Biochemist: The target is a thermonuclease family protein from Sphingobacterium, possibly just one domain of it.

Target sequence: MNLNPSIYKVVKCVDGDTFWVLNKDSVRVKVRLIGVDAPEVKTVFNKKKHPFGLQSKAYLDSILSVNSFLKLTFDVDSLDRYGRTLAYVFLNDGTFLNKKLVRDGYVTVMTISPNVMYQDLMFEAQVYARENKLGIWKE

Starting minibinder sequence: SPEALEDSGHFLYGQVMNALKRKPPISIEEADELQKELEPYLNSKSGRYFRRAYDALEKLKKKQQ

In silico complex, binder last:
């Protein structure tokens, strides 16, 4: 069976878990990655420290800059109350982006009902990141 | 790579779970085709997801008999 998933074109990274794309009708859509939470971008008094939120954004941005076309799948709720599209995102090479960001330690797991389809998978990815002291878990 | 294989299965799983929500329901033929696509993944590391999708498709087909 051919499901013909829509292809979305990257426009701009917003932060470590949110970015703009164009849908098939060239309409701008703000995508929020399901099951993950990027650290907040905060101003700190010590200018030598960068909040990990900037590192998470930079990492996501670097991935999206070389992966301009994305495929999306959805859970129970595909929109939040702010109109953002809630999605699981797959790169052209098949990479499960939500899982990759957790596994590499650039976001943490945040499960919000009813979007729980990959709760256990995301938790397993976070255990891997923590045990290997990746990204956020370096300390 | 093993990670790429698992990720391909998860894309298919997501597509199947979304298809199960369609109204009107997907046909028996469409469900058969999706089950056939799932078969290579059923015994993989994440096989529990793929078997869940397979079983849900089987249940849908039985409701249409």

Structural biologist: Every structure and binding outcome here is a computed prediction, with nothing measured at the bench.

Biochemist: The first candidate has lysine in place of the binder's Glu3 and asparagine in place of Glu33. Glu3 forms salt bridges with the target's Lys99 and Arg103, while Glu33 touches its Met1 and hydrogen-bonds to that backbone. Where does predicted binding stand relative to the parent, meaning the best design so far?

Structural biologist: Far behind, with no reliable bound arrangement. Lysine would face two positive side chains, so repulsion is plausible, but the two changes cannot be separated.

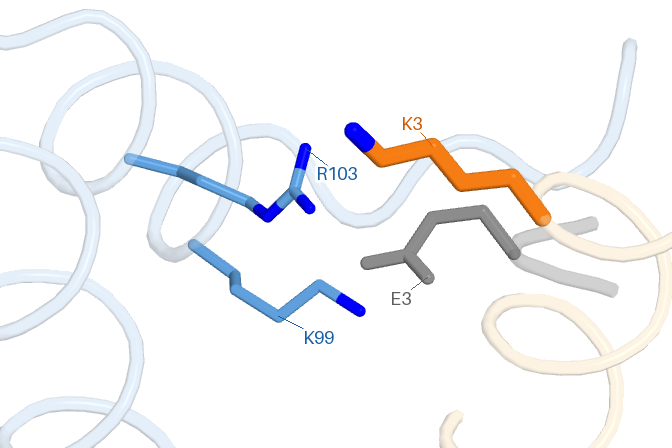
Lysine in place of Glu3 near the target's Lys99 and Arg103, with the old side chain gray, the new one orange and target residues blue. These views use one predicted model apiece and draw its polar contacts as dashes; only those that persist from model to model count as bonds in the text.

Biochemist: Take isoleucine in place of Glu30 and serine in place of Tyr49. Glu30 rests against the target's Met1; Tyr49 lies against its Tyr118 and hydrogen-bonds to its Leu121 backbone. Which way does predicted affinity shift?

Structural biologist: Neither way, appreciably. Neither new residue keeps a lasting contact, and binder Arg48 loses its salt bridge to target Glu124. Hydrogen bonds appear from the binder's Gly14 backbone to Tyr118 and from its Asn18 to the target's Phe74 backbone. Either these compensate or the lost contacts matter little.

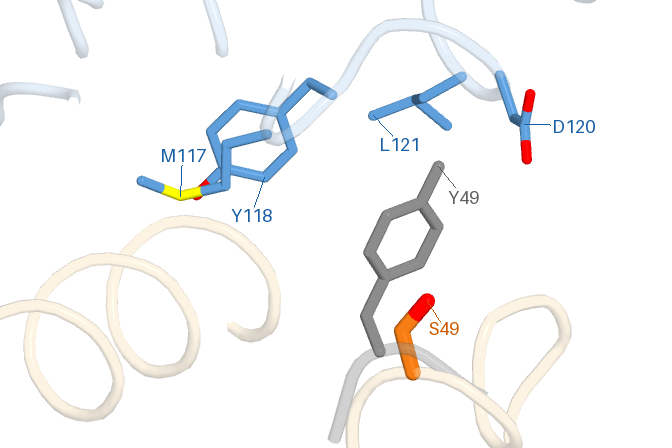
Serine in place of Tyr49, with the target's Met117, Tyr118, Asp120 and Leu121.

Biochemist: What follows from glycine in place of Lys21, which hydrogen-bonds to the target's Asp75 backbone, plus lysine in place of Arg51, which has no persistent contact?

Structural biologist: Modelled binding is essentially unchanged. Neither new residue engages the target, so the Lys21 bond looks dispensable.

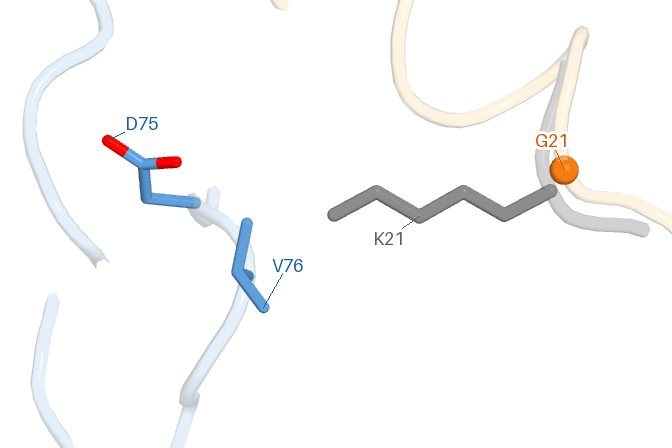
Glycine in place of Lys21, with the target's Asp75 and Val76.

Biochemist: Leu34, in the binder's second helix, sits against the target's Met1 and Leu3. Is methionine in place of Leu34 predicted to outperform the parent?

Structural biologist: No, it is on par. Methionine keeps Leu3 but leaves Met1; binder Glu33 loses its bond to the Met1 backbone, and Asn18 gains one to the target's Phe74 backbone. This end of the target seems to accept either hydrophobic shape.

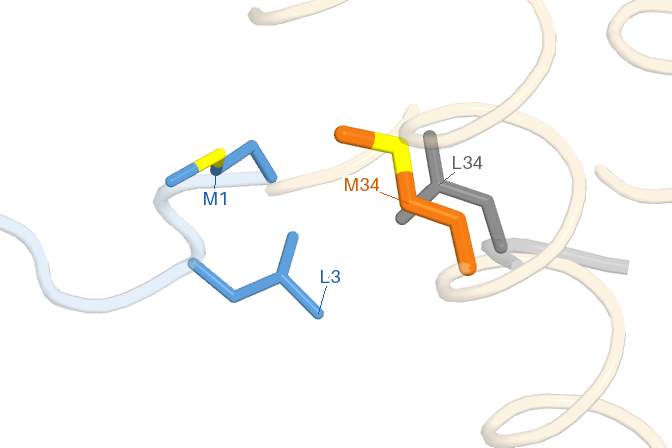
Methionine in place of Leu34, with the target's Met1 and Leu3.

Biochemist: Asp7, in the first helix, nestles against the target's Thr95 and Phe96, hydrogen-bonds to the Phe96 backbone and pairs with Lys99. Would you expect arginine in place of Asp7 to help?

Structural biologist: No, it should hinder binding severely, and the complex becomes uncertain. Arginine is long and positive, and cannot accept a backbone hydrogen bond as a carboxylate can, so it probably mismatches this site in both shape and chemistry.

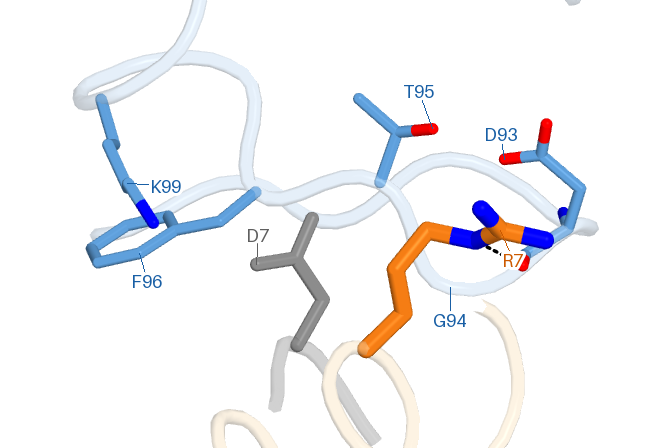
Arginine in place of Asp7, with the target's Thr95, Phe96 and Lys99.

Biochemist: Now aspartate in place of Glu3, the partner of the target's Lys99 and Arg103, and lysine in place of Tyr49, which contacts its Tyr118 and Leu121. Is that a stronger or weaker predicted binder?

Structural biologist: About level. Asp3 keeps only the Lys99 salt bridge, and Lys49 hydrogen-bonds to the target's Met117 backbone. Binder Asn18 again bonds to the Phe74 backbone, while Arg48 loses Glu124. A shorter acid apparently suffices at position 3, and position 49 again manages without a ring.

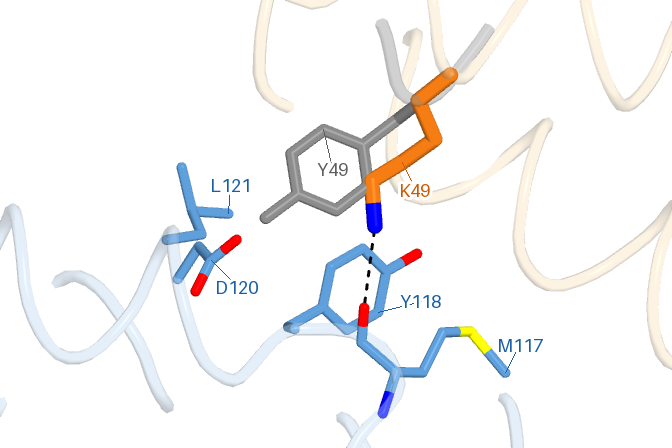
Lysine in place of Tyr49, with the target's Met117, Tyr118, Asp120 and Leu121.

Biochemist: Consider glutamate in place of both Asp7 and Phe11. Asp7 holds the target's Thr95, Phe96 and Lys99; Phe11 covers its Pro5 and the strand residues Lys71, Thr73 and Phe90. Where does the prediction put this candidate?

Structural biologist: Far behind the parent, without a trustworthy placement. Glu7 keeps the charge but may be too long, while Glu11 brings charge to a largely nonpolar contact. Either could be responsible.

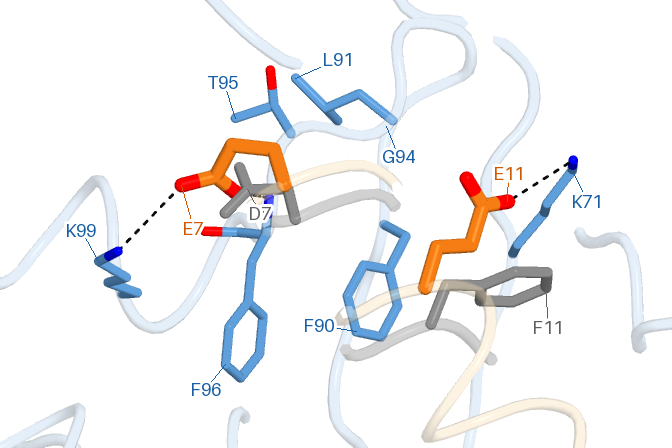
Glutamate in place of Asp7 and Phe11, with the target's Lys71, Phe90, Phe96 and Lys99.

Biochemist: How does expected affinity move with leucine in place of Asp7, again at the target's Phe96 and Lys99, and isoleucine in place of Tyr13, which leans on its Met117 and Tyr118?

Structural biologist: Sharply downward, and the binder's position is unresolved. Leucine can form neither of aspartate's polar interactions, which could be enough, although losing the ring at position 13 may contribute.

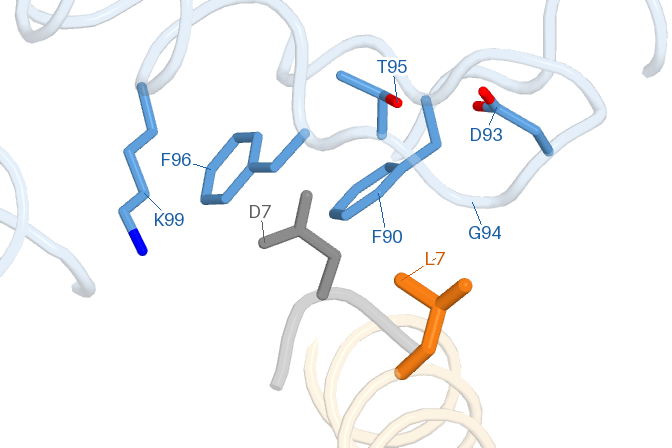
Leucine in place of Asp7, with the target's Thr95, Phe96 and Lys99.

Biochemist: His10 sits among the target's Phe90, Phe96, Tyr118 and Leu121, its backbone hydrogen-bonded to Tyr118. Lys21 bonds to the target's Asp75 backbone. What do arginine in place of His10 and phenylalanine in place of Lys21 do?

Structural biologist: Predicted binding becomes far weaker, with no dependable complex. Position 21 tolerates glycine, so I suspect the long, charged arginine in that hydrophobic pocket, though a bulky Phe21 might also interfere.

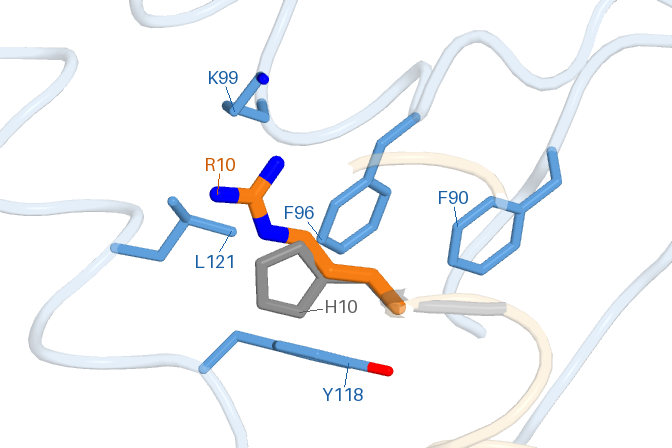
Arginine in place of His10, with the target's Phe90, Phe96, Tyr118 and Leu121.

Biochemist: Next is threonine in place of Phe11, the ring over the target's Pro5, Lys71, Thr73 and Phe90, with tryptophan in place of Glu30, beside its Met1. Does this beat the parent in the prediction?

Structural biologist: No, it falls far short, and no convincing binding mode emerges. Threonine is probably too small to cover that patch, but the tryptophan's share is unknown.

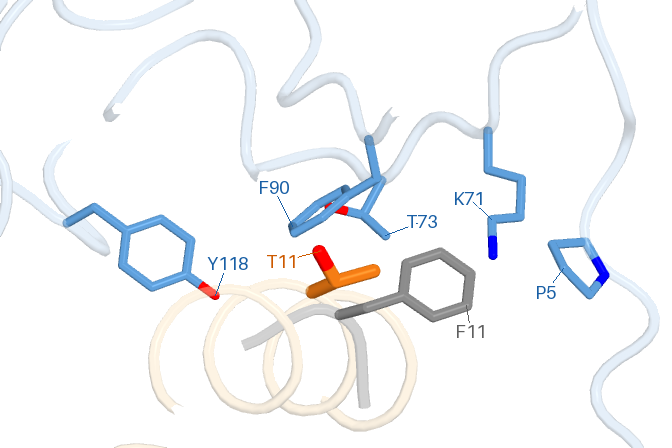
Threonine in place of Phe11, overlaid on the earlier design's pose, with the target's Pro5, Lys71, Thr73 and Phe90.

Biochemist: On that same target patch, would you expect tyrosine in place of Phe11 to help?

Structural biologist: No, modelled binding seems unaffected. Tyrosine keeps Lys71, Thr73 and Phe90, though not Pro5. Together with the glutamate and threonine candidates, this suggests that an aromatic ring is what matters.

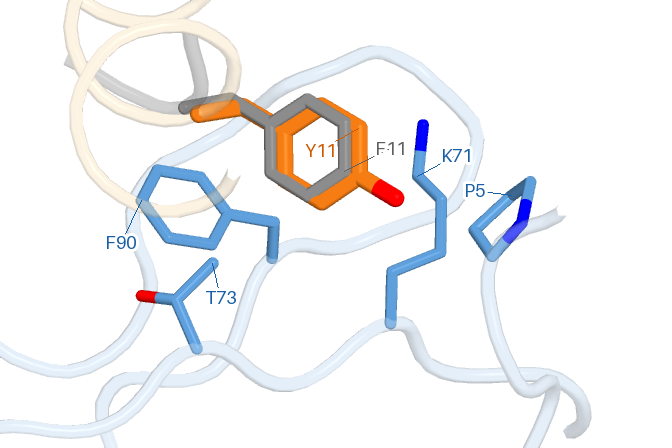
Tyrosine in place of Phe11, with the target's Pro5, Lys71, Thr73 and Phe90.

Biochemist: Take arginine in place of Ser8, which only grazes the target's Gly94, and phenylalanine in place of Tyr13, against its Met117 and Tyr118. Stronger or weaker?

Structural biologist: Predicted to be stronger, so both changes pass into the new parent. Arg8 still just brushes Gly94, and Phe13 keeps the same neighbors. Binder Arg48 loses its salt bridge to Glu124, and Tyr49 its bond to the Leu121 backbone. The contacts do not explain the gain. A less polar ring may suit Met117 and Tyr118, but neither change can be credited alone.

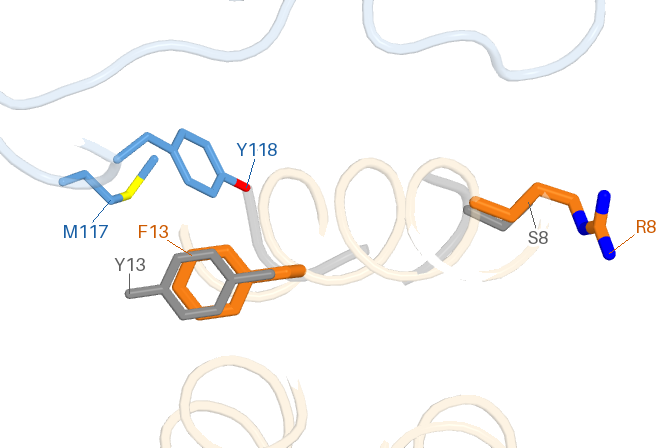
Phenylalanine in place of Tyr13 and arginine in place of Ser8, with the target's Met117 and Tyr118.

Biochemist: Glu39, in the second helix, has no regular partner on the target. Where does lysine in place of Glu39 stand?

Structural biologist: Level with the new parent in predicted binding, so it is not kept. Lysine also stays clear of the target, which is presumably why the charge reversal matters so little.

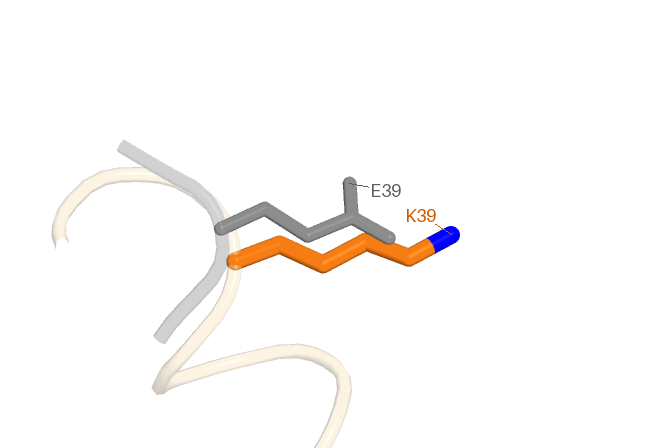
Lysine in place of Glu39, with no target residue near enough to draw.

Biochemist: Glu33 touches the target's Met1 and bonds to its backbone. Which way does lysine in place of Glu33 move computed affinity?

Structural biologist: It hardly moves. Lysine touches Met1 without the hydrogen bond, while binder Gln15 gains a bond to the target's Leu3 backbone and Arg48 regains Glu124. This tolerance points toward Lys3 as the problem in the first candidate, although asparagine at 33 is never assessed alone.

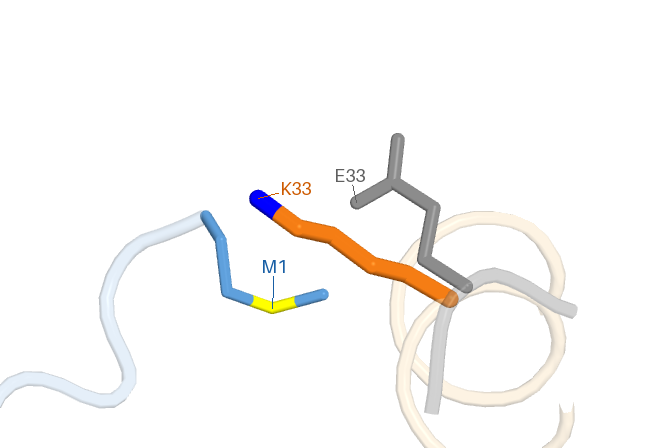
Lysine in place of Glu33, with the target's Met1.

Biochemist: What is the consequence of valine in place of Asp7, at the target's Thr95, Phe96 and Lys99?

Structural biologist: Predicted binding is far weaker, and the binder cannot be placed with confidence. Valine is compact and uncharged, so bulk or repulsion cannot be the whole story at this position. The missing carboxylate is the likelier cause.

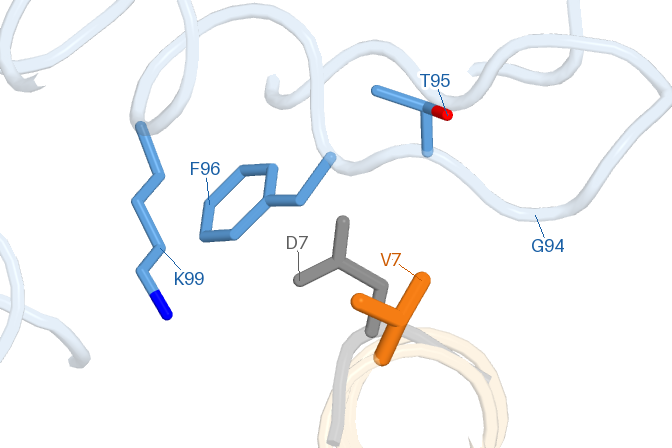
Valine in place of Asp7, with the target's Gly94, Thr95, Phe96 and Lys99.

Biochemist: Suppose tyrosine stands in place of both Asp7, by the target's Phe96 and Lys99, and Phe11, over its Phe90 patch. Is that predicted to outperform the parent?

Structural biologist: No, it underperforms badly, with no credible docked structure. Tyr11 alone is neutral in the earlier parent, which implicates Tyr7. A large neutral ring probably cannot reproduce the short acid's geometry or salt bridge.

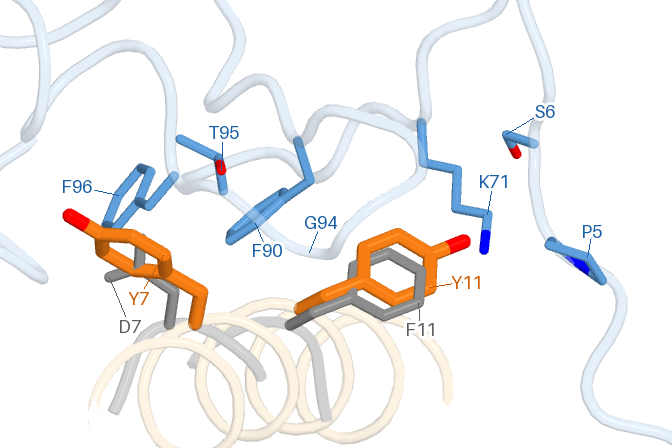
Tyrosine in place of Asp7 and Phe11, with the target's Lys71, Phe90, Thr95 and Phe96.

Biochemist: Asn18, in the first helix, makes no consistent target contact in the parent. Would you expect glutamine in place of Asn18 to help?

Structural biologist: Yes, it should help, and this candidate becomes the parent. Glutamine makes only a glancing contact with the target's Phe74, too little to explain the gain. Its extra reach or greater preference for helices might contribute.

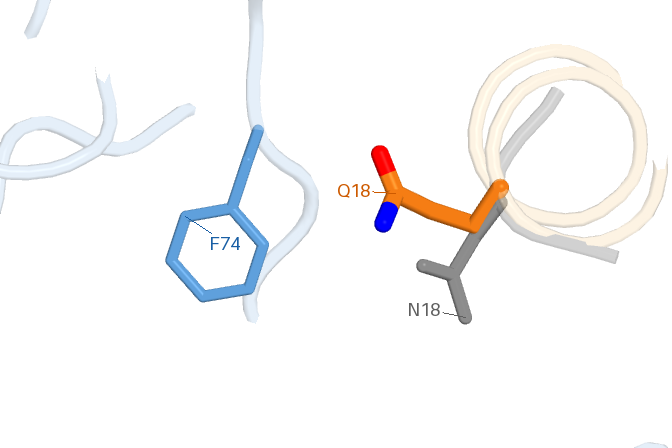
Glutamine in place of Asn18, with the target's Phe74.

Biochemist: In this parent, His10 contacts the target's Phe90, Phe96, Tyr118 and Leu121, and hydrogen-bonds to Tyr118 through both side chain and backbone. Is leucine in place of His10 stronger or weaker?

Structural biologist: Weaker in the prediction, so histidine stays. Leucine keeps Phe96, Tyr118, Leu121 and the backbone bond, but loses Phe90 and the side-chain bond. Binder Glu3 also loses its salt bridge to Lys99. The pocket seems to favor a compact ring that can hydrogen-bond over plain hydrophobic bulk.

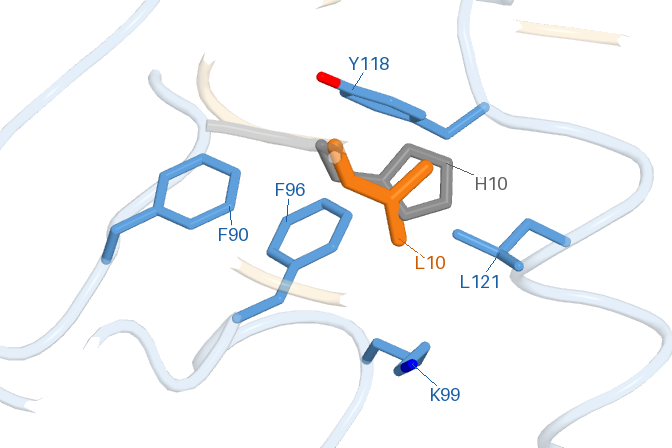
Leucine in place of His10, with the target's Phe90, Phe96, Lys99, Tyr118 and Leu121.

Biochemist: Which design is best overall?

Structural biologist: The one carrying Arg8, Phe13 and Gln18. It is predicted to bind far better than the starting design, with a confidently modelled interface.

Final sequence: SPEALEDRGHFLFGQVMQALKRKPPISIEEADELQKELEPYLNSKSGRYFRRAYDALEKLKKKQQ

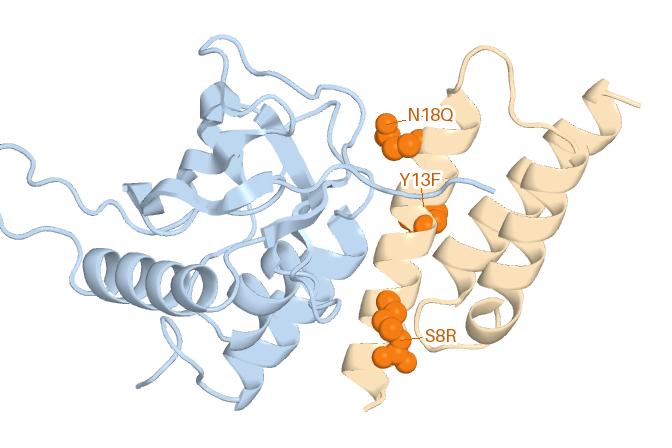
The final complex, with the target pale blue, the binder pale orange and side chains that differ from the start as orange spheres.

Biochemist: What does this target want from a binder?

Structural biologist: The predictions favor an interface carried by the binder's first helix. Position 7 wants aspartate, meeting the target's Phe96 backbone and Lys99; every candidate replacing it fares far worse. Position 10 favors histidine among the target's Phe90, Phe96, Tyr118 and Leu121. Position 11 appears to need an aromatic ring over its Lys71, Thr73 and Phe90, and position 3 an acid facing its Lys99 and Arg103. Glutamine is favored at 18, as is phenylalanine at 13 together with arginine at 8.

Binder positions 21, 30, 33, 34, 39, 49 and 51 each tolerate some substitution without a predicted gain. The predictions argue against replacing Asp7 or putting leucine at 10 and, less certainly because the evidence comes from paired changes, against positive charge at 3 or 10 and small or charged side chains at 11.